Engineer: The target is large ribosomal subunit protein uL13 from Clostridium novyi: MKSYLAKENEVQRKWYVIDVEGKPLGRAASQVATILRGKNKPTYTPNVDTGDYVIILNAEKVALTGKKLDQKMLRHHSLYPGGLKEISYKKALESKPEFVFQEAVRRMLPQGPLGRKMLKKLKVYRGSEHNQEAQKPEVLELRY

The starting binder is: DLLDYYVEVFMDLYEQYYDQGLSSDEAFKRALKEVREKAIEEGKSEDERMNIYIAIMVAVMLANQ

Predicted complex (target, then binder):
């Protein structure tokens, strides 16, 4: 049985709307990255952008302090999250909530032109309304 | 990526100070201060420096999950 190899000009793309209010940033970003990469689709093809568009609502209300499990640090023995939370996270979220979410997703996408292309399909809104109604987006609920 | 560069600079400085015996909080604060000073010397605007700060914050938060 031959494999399906998607070509970019043949990719059919959907638009999803996801409300991230109260959702842990890392879990939300991971699920969004999967959709942007197209890894959730049977037509997934490495080195081809087969992903869908994602609209994020309520980025200003994403949870930065969700339940934490101390994971293996790549380069560091440990960083104390409590101190970091007190110093910085509320200010960042008040200032640039869209960028916070975009940065979390960006770190989960491939580096280089392919990842930048995937990231362009992400449309982040700080509040509860978007301006993509013409795209007829489908509401998607995150797995929490 | 420019943001990835500054995040790496931060992580290296943090590890260096932590290995010198500073507390995690002090190593973090000093590494942040030096990254900010480096970004200023390299001509980054206030908005770009805020983006650098956010990138560091996000990288640290994701690493601690």
């Amino acid at each position: 049985m031959k494999s399906y190899l998607a070509k970019e000009n043949e990719v059919q793309r959907k638009w999803y709307v996801i409300d991230v209010e109260g959702k842990p940033l890392g879990r939300a970003a991971s699920q969004v990255a999967t959709i942007l990469r197209g890894k959730n689709k049977p037509t997934y093809t490495p080195n081809v952008d087969t992903g869908d568009y994602v609209i994020i609502l309520n980025a200003e209300k994403v949870a930065l302090t969700g339940k934490k499990l101390d994971q293996k640090m790549l380069r560091h023995h440990s960083l104390y999250p409590g101190g970091l939370k007190e110093i910085s996270y509320k200010k960042a979220l008040e200032s640039k909530p869209e960028f916070v979410f975009q940065e979390a997703v960006r770190r989960m996408l491939p580096q280089g032109p392919l990842g930048r292309k995937m990231l362009k399909k992400l449309k982040v809104y700080r509040g509860s309304e978007h301006n993509q109604e013409a795209q007829k987006p489908e509401v998607l609920e995150l797995r929490y | 990526d420019l943001l990835d560069y500054y995040v790496e600079v931060f992580m290296d400085l943090y590890e260096q100070y932590y290995d010198q015996g500073l507390s995690s909080d002090e190593a973090f604060k000093r590494a942040l201060k030096e990254v900010r000073e480096k970004a200023i010397e390299e001509g980054k605007s206030e908005d770009e420096r805020m983006n650098i700060y956010i990138a560091i914050m996000v990288a640290v938060m994701l690493a601690n999950q």

Analyst: All structures and outcomes here are computed predictions, with no assay behind them.

Engineer: Met61, in binder helix 3, rests against target Leu25 and Leu64. Does p.Met61Ile favour or disfavour binding?

Analyst: It is predicted to favour binding, and this variant becomes the working design. Ile61 keeps target Leu64 and trades Leu25 for Tyr89. A stiffer, branched side chain may fit this hydrophobic patch better than flexible methionine.

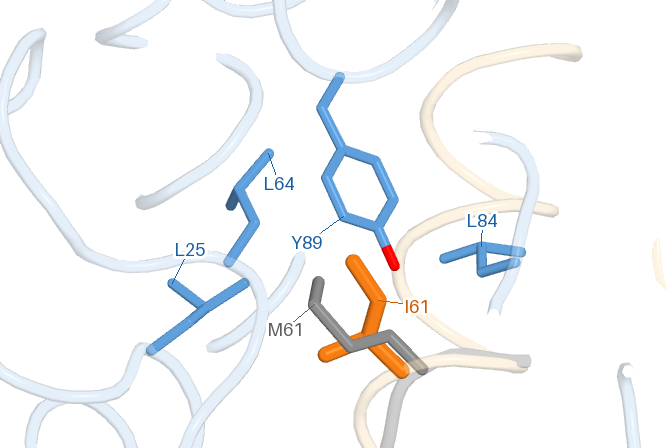
Binder p.Met61Ile, old side chain gray and new orange, with target Leu25, Leu64 and Tyr89 in blue. Dashes in these pictures mark polar contacts in a single prediction; the text follows the consensus of the predictions, so the two can differ.

Engineer: Asp25, in binder helix 2, lies against target Lys85. Where does p.Asp25Tyr stand relative to the working design?

Analyst: Level in predicted binding, so Asp25 stays. The tyrosine only grazes target Gly83. Binder Phe28 gains target Leu79 and Leu84, without evident benefit.

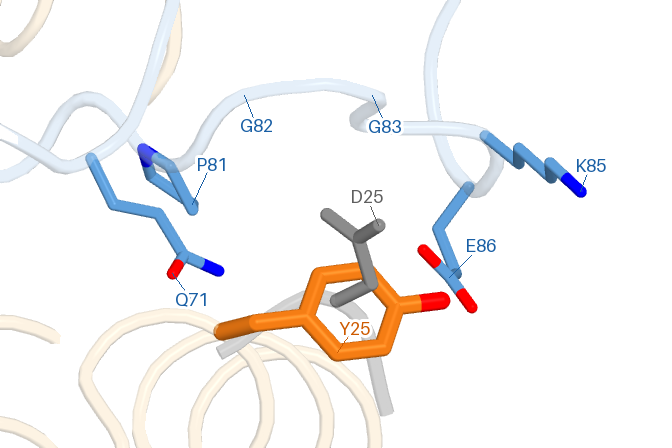
Binder p.Asp25Tyr with target Pro81, Gly83 and Lys85.

Engineer: Suppose p.Asp25Pro replaces that same aspartate beside target Lys85. Is that an upgrade?

Analyst: More of a wash, as modelled, and it is dropped. Proline meets target Tyr80, and binder Tyr14 hydrogen-bonds to the target's Ser78 backbone. The negative charge seems dispensable here.

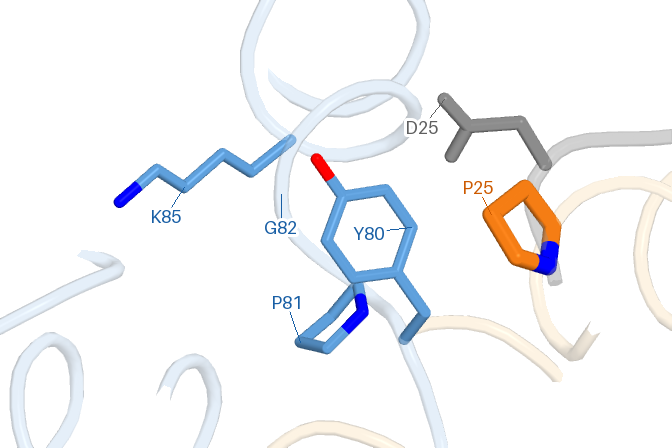
Binder p.Asp25Pro with target Tyr80, Pro81 and Lys85.

Engineer: Met57, in binder helix 3, contacts target Ser88, Tyr89 and Ala92. Is p.Met57Ile expected to increase affinity?

Analyst: Yes, an increase is expected, and it is carried forward. Ile57 keeps target Tyr89 and Ala92. The binder shifts, bringing its Ser24 and Phe28 to target Lys85 while its Leu3 and Ala59 lose contacts. The shorter side chain may let helix 2 settle closer.

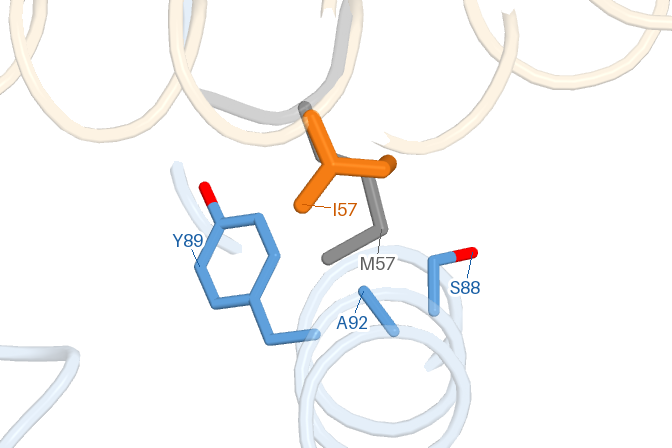
Binder p.Met57Ile with target Ser88, Tyr89 and Ala92.

Engineer: In binder helix 2, Phe28 contacts target Lys85 and Ser88, and Leu32 brushes Ser88. Binder Ile61 now meets target Leu25, Leu64 and Tyr89. Does a variant combining p.Phe28Asn, p.Leu32Phe and p.Ile61Leu bind more or less avidly?

Analyst: Less avidly, by prediction, so none is kept. The binder moves, Asn28 merely skims target Leu74, Phe32 has no lasting partner, and Leu61 retains only target Tyr89. Lost hydrophobic packing is a plausible cause, but no single substitution can be blamed.

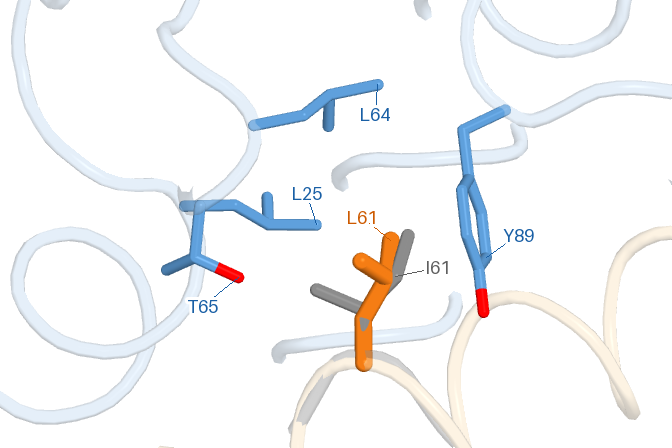
Binder p.Ile61Leu, with the old binder overlaid on the new pose, near target Leu25, Leu64 and Tyr89.

Engineer: Val58, in binder helix 3, nestles among target Val100, Glu103 and Ala104. Does p.Val58Phe favour binding?

Analyst: It strongly disfavours predicted binding, so valine stays. The binder can no longer be placed reliably, leaving its contacts unknown. Probably the ring is too large for the space against this target helix.

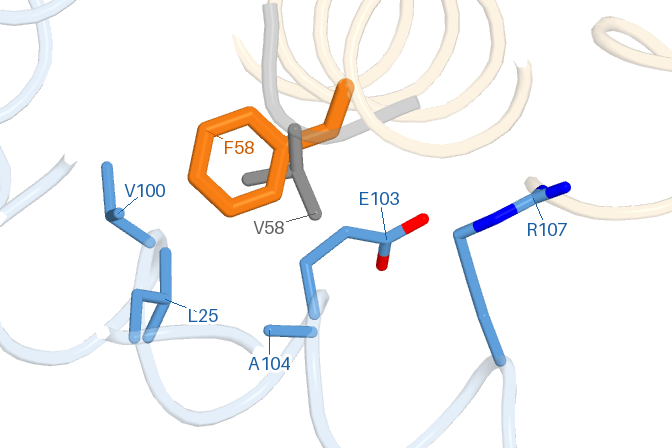
Binder p.Val58Phe with target Val100, Glu103 and Ala104.

Engineer: Binder Asp25 now lightly touches target Gly82 through Lys85. Where does p.Asp25Asn stand?

Analyst: Level with the working design in the predictions, and it is not adopted. Asparagine grazes target Gly82 and Leu84. Since tyrosine and proline also make little difference, this position looks peripheral.

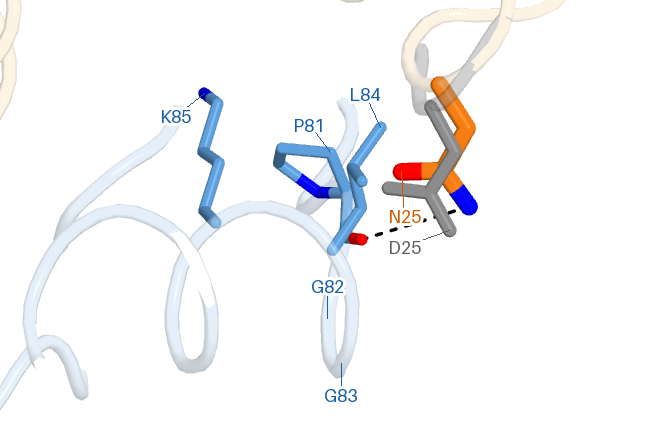
Binder p.Asp25Asn with target Gly82, Leu84 and Lys85.

Engineer: Val60, in binder helix 3, leans on target Tyr89. Would p.Val60Ile be an upgrade?

Analyst: No, the computed result is a wash, and valine remains. Isoleucine makes only faint contact with target Tyr89, so its extra carbon apparently finds nothing useful to fill.

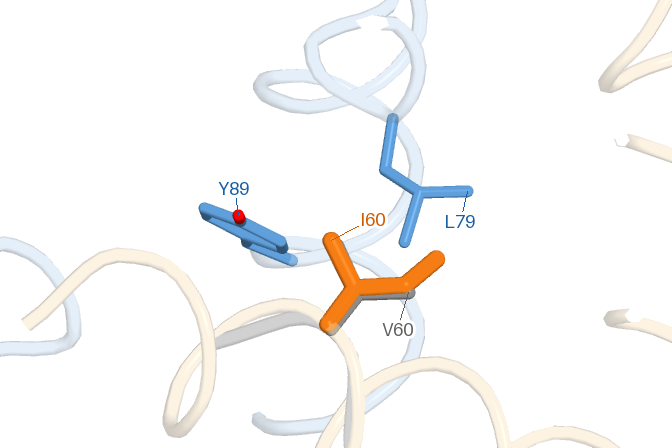
Binder p.Val60Ile with target Leu79 and Tyr89.

Engineer: Met50, in binder helix 3, just reaches target Lys91, Ser95 and Lys96. Should p.Met50Phe raise affinity?

Analyst: No real change is expected, so it is left out. The ring sits more firmly on target Ser95 and Lys96, but binder Asp47 loses its salt bridge to that lysine. Gains and losses may cancel.

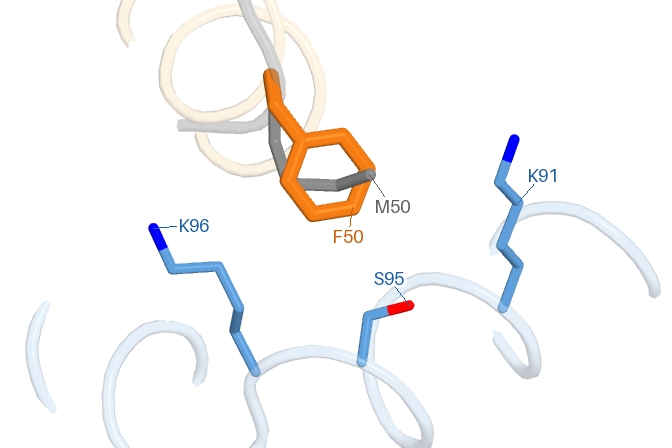
Binder p.Met50Phe with target Lys91, Ser95 and Lys96.

Engineer: Ile54, in binder helix 3, sits among target Ala92, Lys96, Phe99 and Val100. Does the p.Ile54Gln variant bind more or less avidly?

Analyst: Far less avidly, as modelled, so isoleucine stays. Glutamine keeps target Lys96 and Phe99 but loses Ala92 and Val100, and binder Asp47 and Tyr53 lose contacts too. A polar amide is costly to bury, which likely makes it a poor match for this greasy pocket.

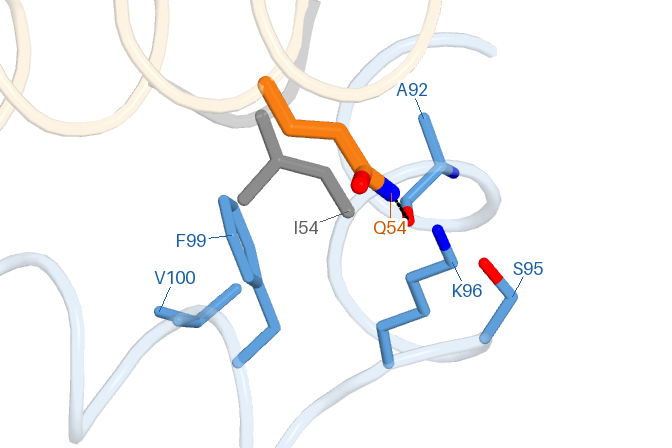
Binder p.Ile54Gln with target Ala92, Lys96, Phe99 and Val100.

Engineer: Met11, in binder helix 1, has no consistent contact with the target. Does p.Met11Asp favour or disfavour binding?

Analyst: It is predicted to do neither, and is set aside. Aspartate finds no stable partner either, which presumably explains the indifference.

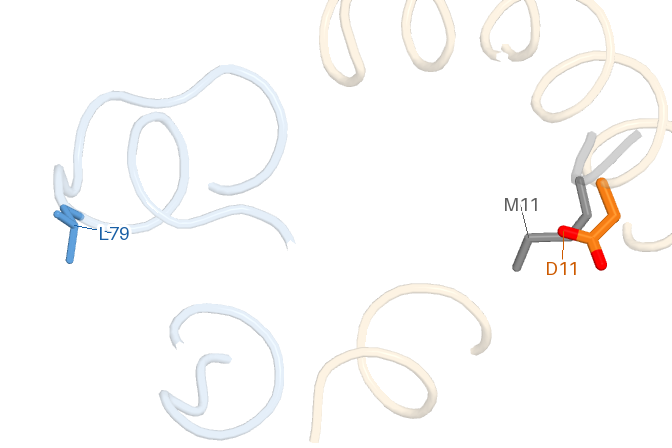
Binder p.Met11Asp with target Leu79.

Engineer: Val35, in binder helix 2, lacks a regular target partner. In helix 3, Ala55 touches target Glu103, and Ile61 touches target Leu25, Leu64 and Tyr89. Where do p.Val35Ala, p.Ala55Ser and p.Ile61Met together stand?

Analyst: Behind the working design in predicted binding, so all are dropped. Ala35 remains unengaged, Ser55 adds a hydrogen bond to target Glu103, and Met61 keeps isoleucine's neighbours. Binder Phe28 and Tyr53 lose packing against target Ser88. Restoring methionine may undo the earlier gain, though the other substitutions could contribute.

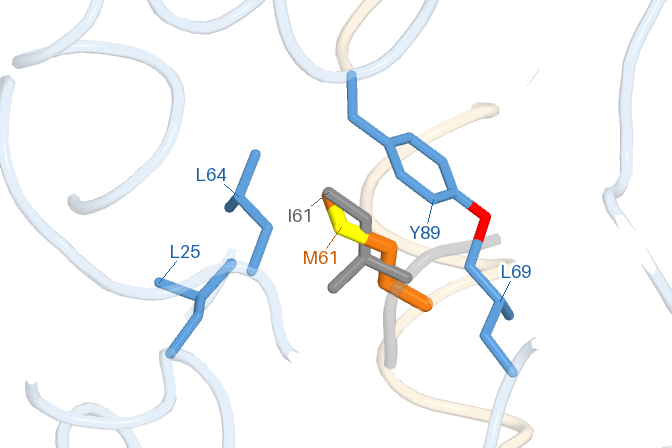
Binder p.Ile61Met with target Leu25, Leu64 and Tyr89.

Engineer: Tyr53, in binder helix 3, hydrogen-bonds to the side chain and backbone of target Ser88 and lies along Ser88, Lys91 and Ala92. Is p.Tyr53Glu an upgrade?

Analyst: More of a wash, by prediction, and it is not kept. Glutamate holds no lasting contact, while binder Tyr18, Ser24 and Met50 gain some. Those may compensate, or the tyrosine's hydrogen bonds may be worth little.

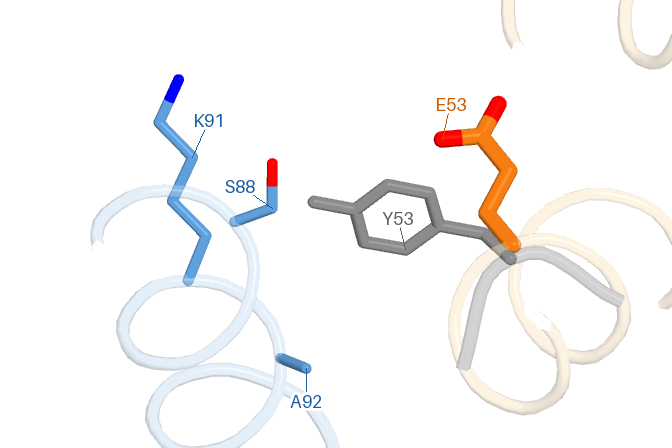
Binder p.Tyr53Glu with target Ser88, Lys91 and Ala92.

Engineer: Binder Met11 is still unengaged, Tyr53 still bonds to target Ser88, and binder loop residue Asn64 touches target Leu79 and hydrogen-bonds to its backbone. Should p.Met11Glu, p.Tyr53Phe and p.Asn64Asp together increase affinity?

Analyst: Yes, an increase is expected, and this becomes the working design. Glu11 brushes target Tyr80, and Phe53 rests on target Ser88 and Lys91 without hydrogen bonds. Asp64 hydrogen-bonds to target Ser78 and forms a salt bridge with Lys85. Binder Phe10 and Tyr14 gain target Tyr80, while binder Ser24 and Phe28 let go of Lys85. The charge pair and aromatic packing may both help, but no substitution can be credited alone.

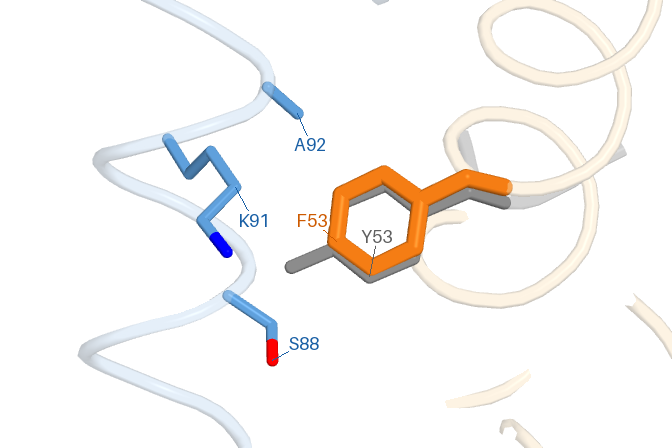
Binder p.Tyr53Phe with target Ser88, Lys91 and Ala92.

Engineer: Asn51, in binder helix 3, hydrogen-bonds to target Lys96 and touches Phe99. Is binding more or less avid with p.Asn51His?

Analyst: Less avid, as computed, so asparagine stays. Histidine preserves those interactions, so local contacts do not explain the decline. Farther away, contacts rearrange, with binder Tyr14 losing its hydrogen bond to the target's Leu79 backbone.

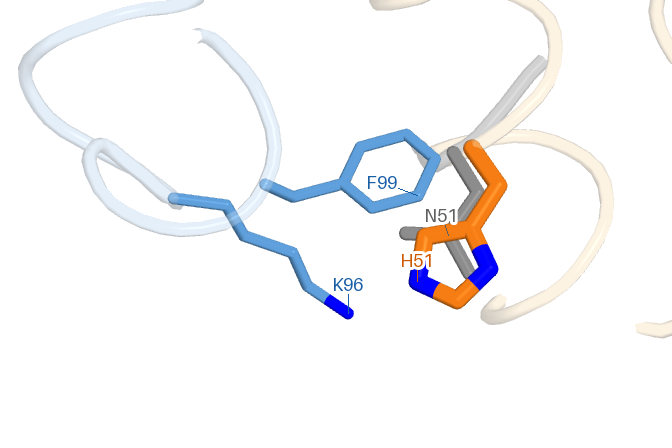
Binder p.Asn51His with target Lys96 and Phe99.

Engineer: Ala59, in binder helix 3, sits against target Arg107. Does p.Ala59Leu favour binding?

Analyst: It is predicted to disfavour binding heavily, and alanine is retained. Leucine meets target Leu74 instead, and binder Phe10 loses target Tyr80. The added bulk probably keeps the helix from seating closely against target Arg107.

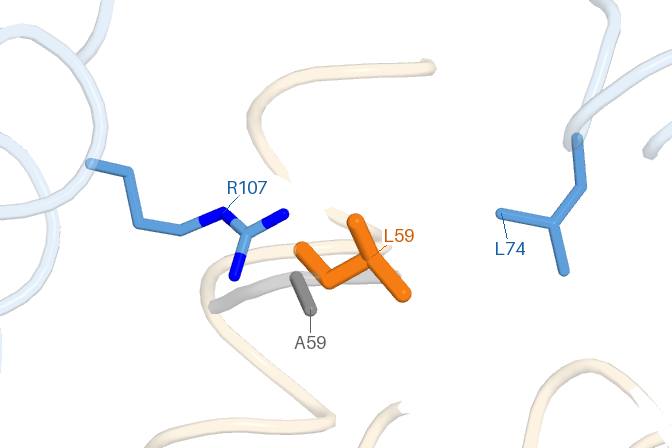
Binder p.Ala59Leu with target Leu74 and Arg107.

Engineer: Which design is best overall?

Analyst: The one carrying p.Met11Glu, p.Tyr53Phe, p.Met57Ile, p.Met61Ile and p.Asn64Asp. It is predicted to bind far better than the start, with a confidently modelled interface: DLLDYYVEVFEDLYEQYYDQGLSSDEAFKRALKEVREKAIEEGKSEDERMNIFIAIIVAVILADQ

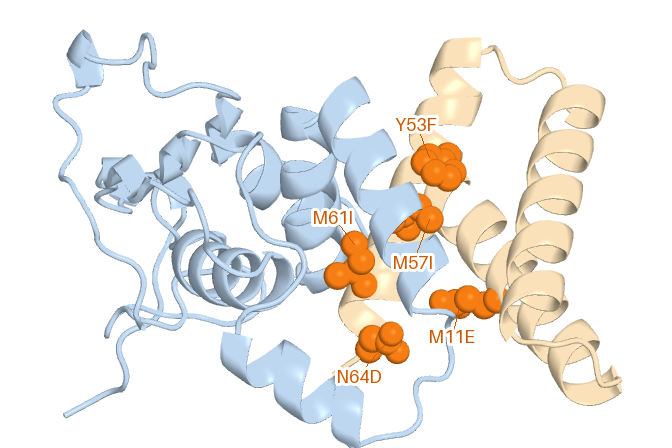
The final complex, target pale blue and binder pale orange, with side chains that differ from the start as orange spheres.

Engineer: What does this target want from a binder?

Analyst: The predictions favour compact hydrophobic side chains along binder helix 3: Ile54 against target Phe99 and Val100, Val58 against target Ala104, little Ala59 against target Arg107, and isoleucine over methionine at 57 and 61, around target Tyr89.

Around that core, they favour Asn51 beside target Lys96 and, as a set, Glu11, Phe53 and Asp64. The model also places binder Phe10, Tyr14 and Phe28 on target Tyr80, and pairs binder Asp4 with target Arg106 and Arg107, though no variant isolates those contributions.

They argue against bulk at binder positions 58 and 59, a polar residue at 54, and histidine at 51. The substitutions tried at 25, 50 and 60 bring no predicted gain.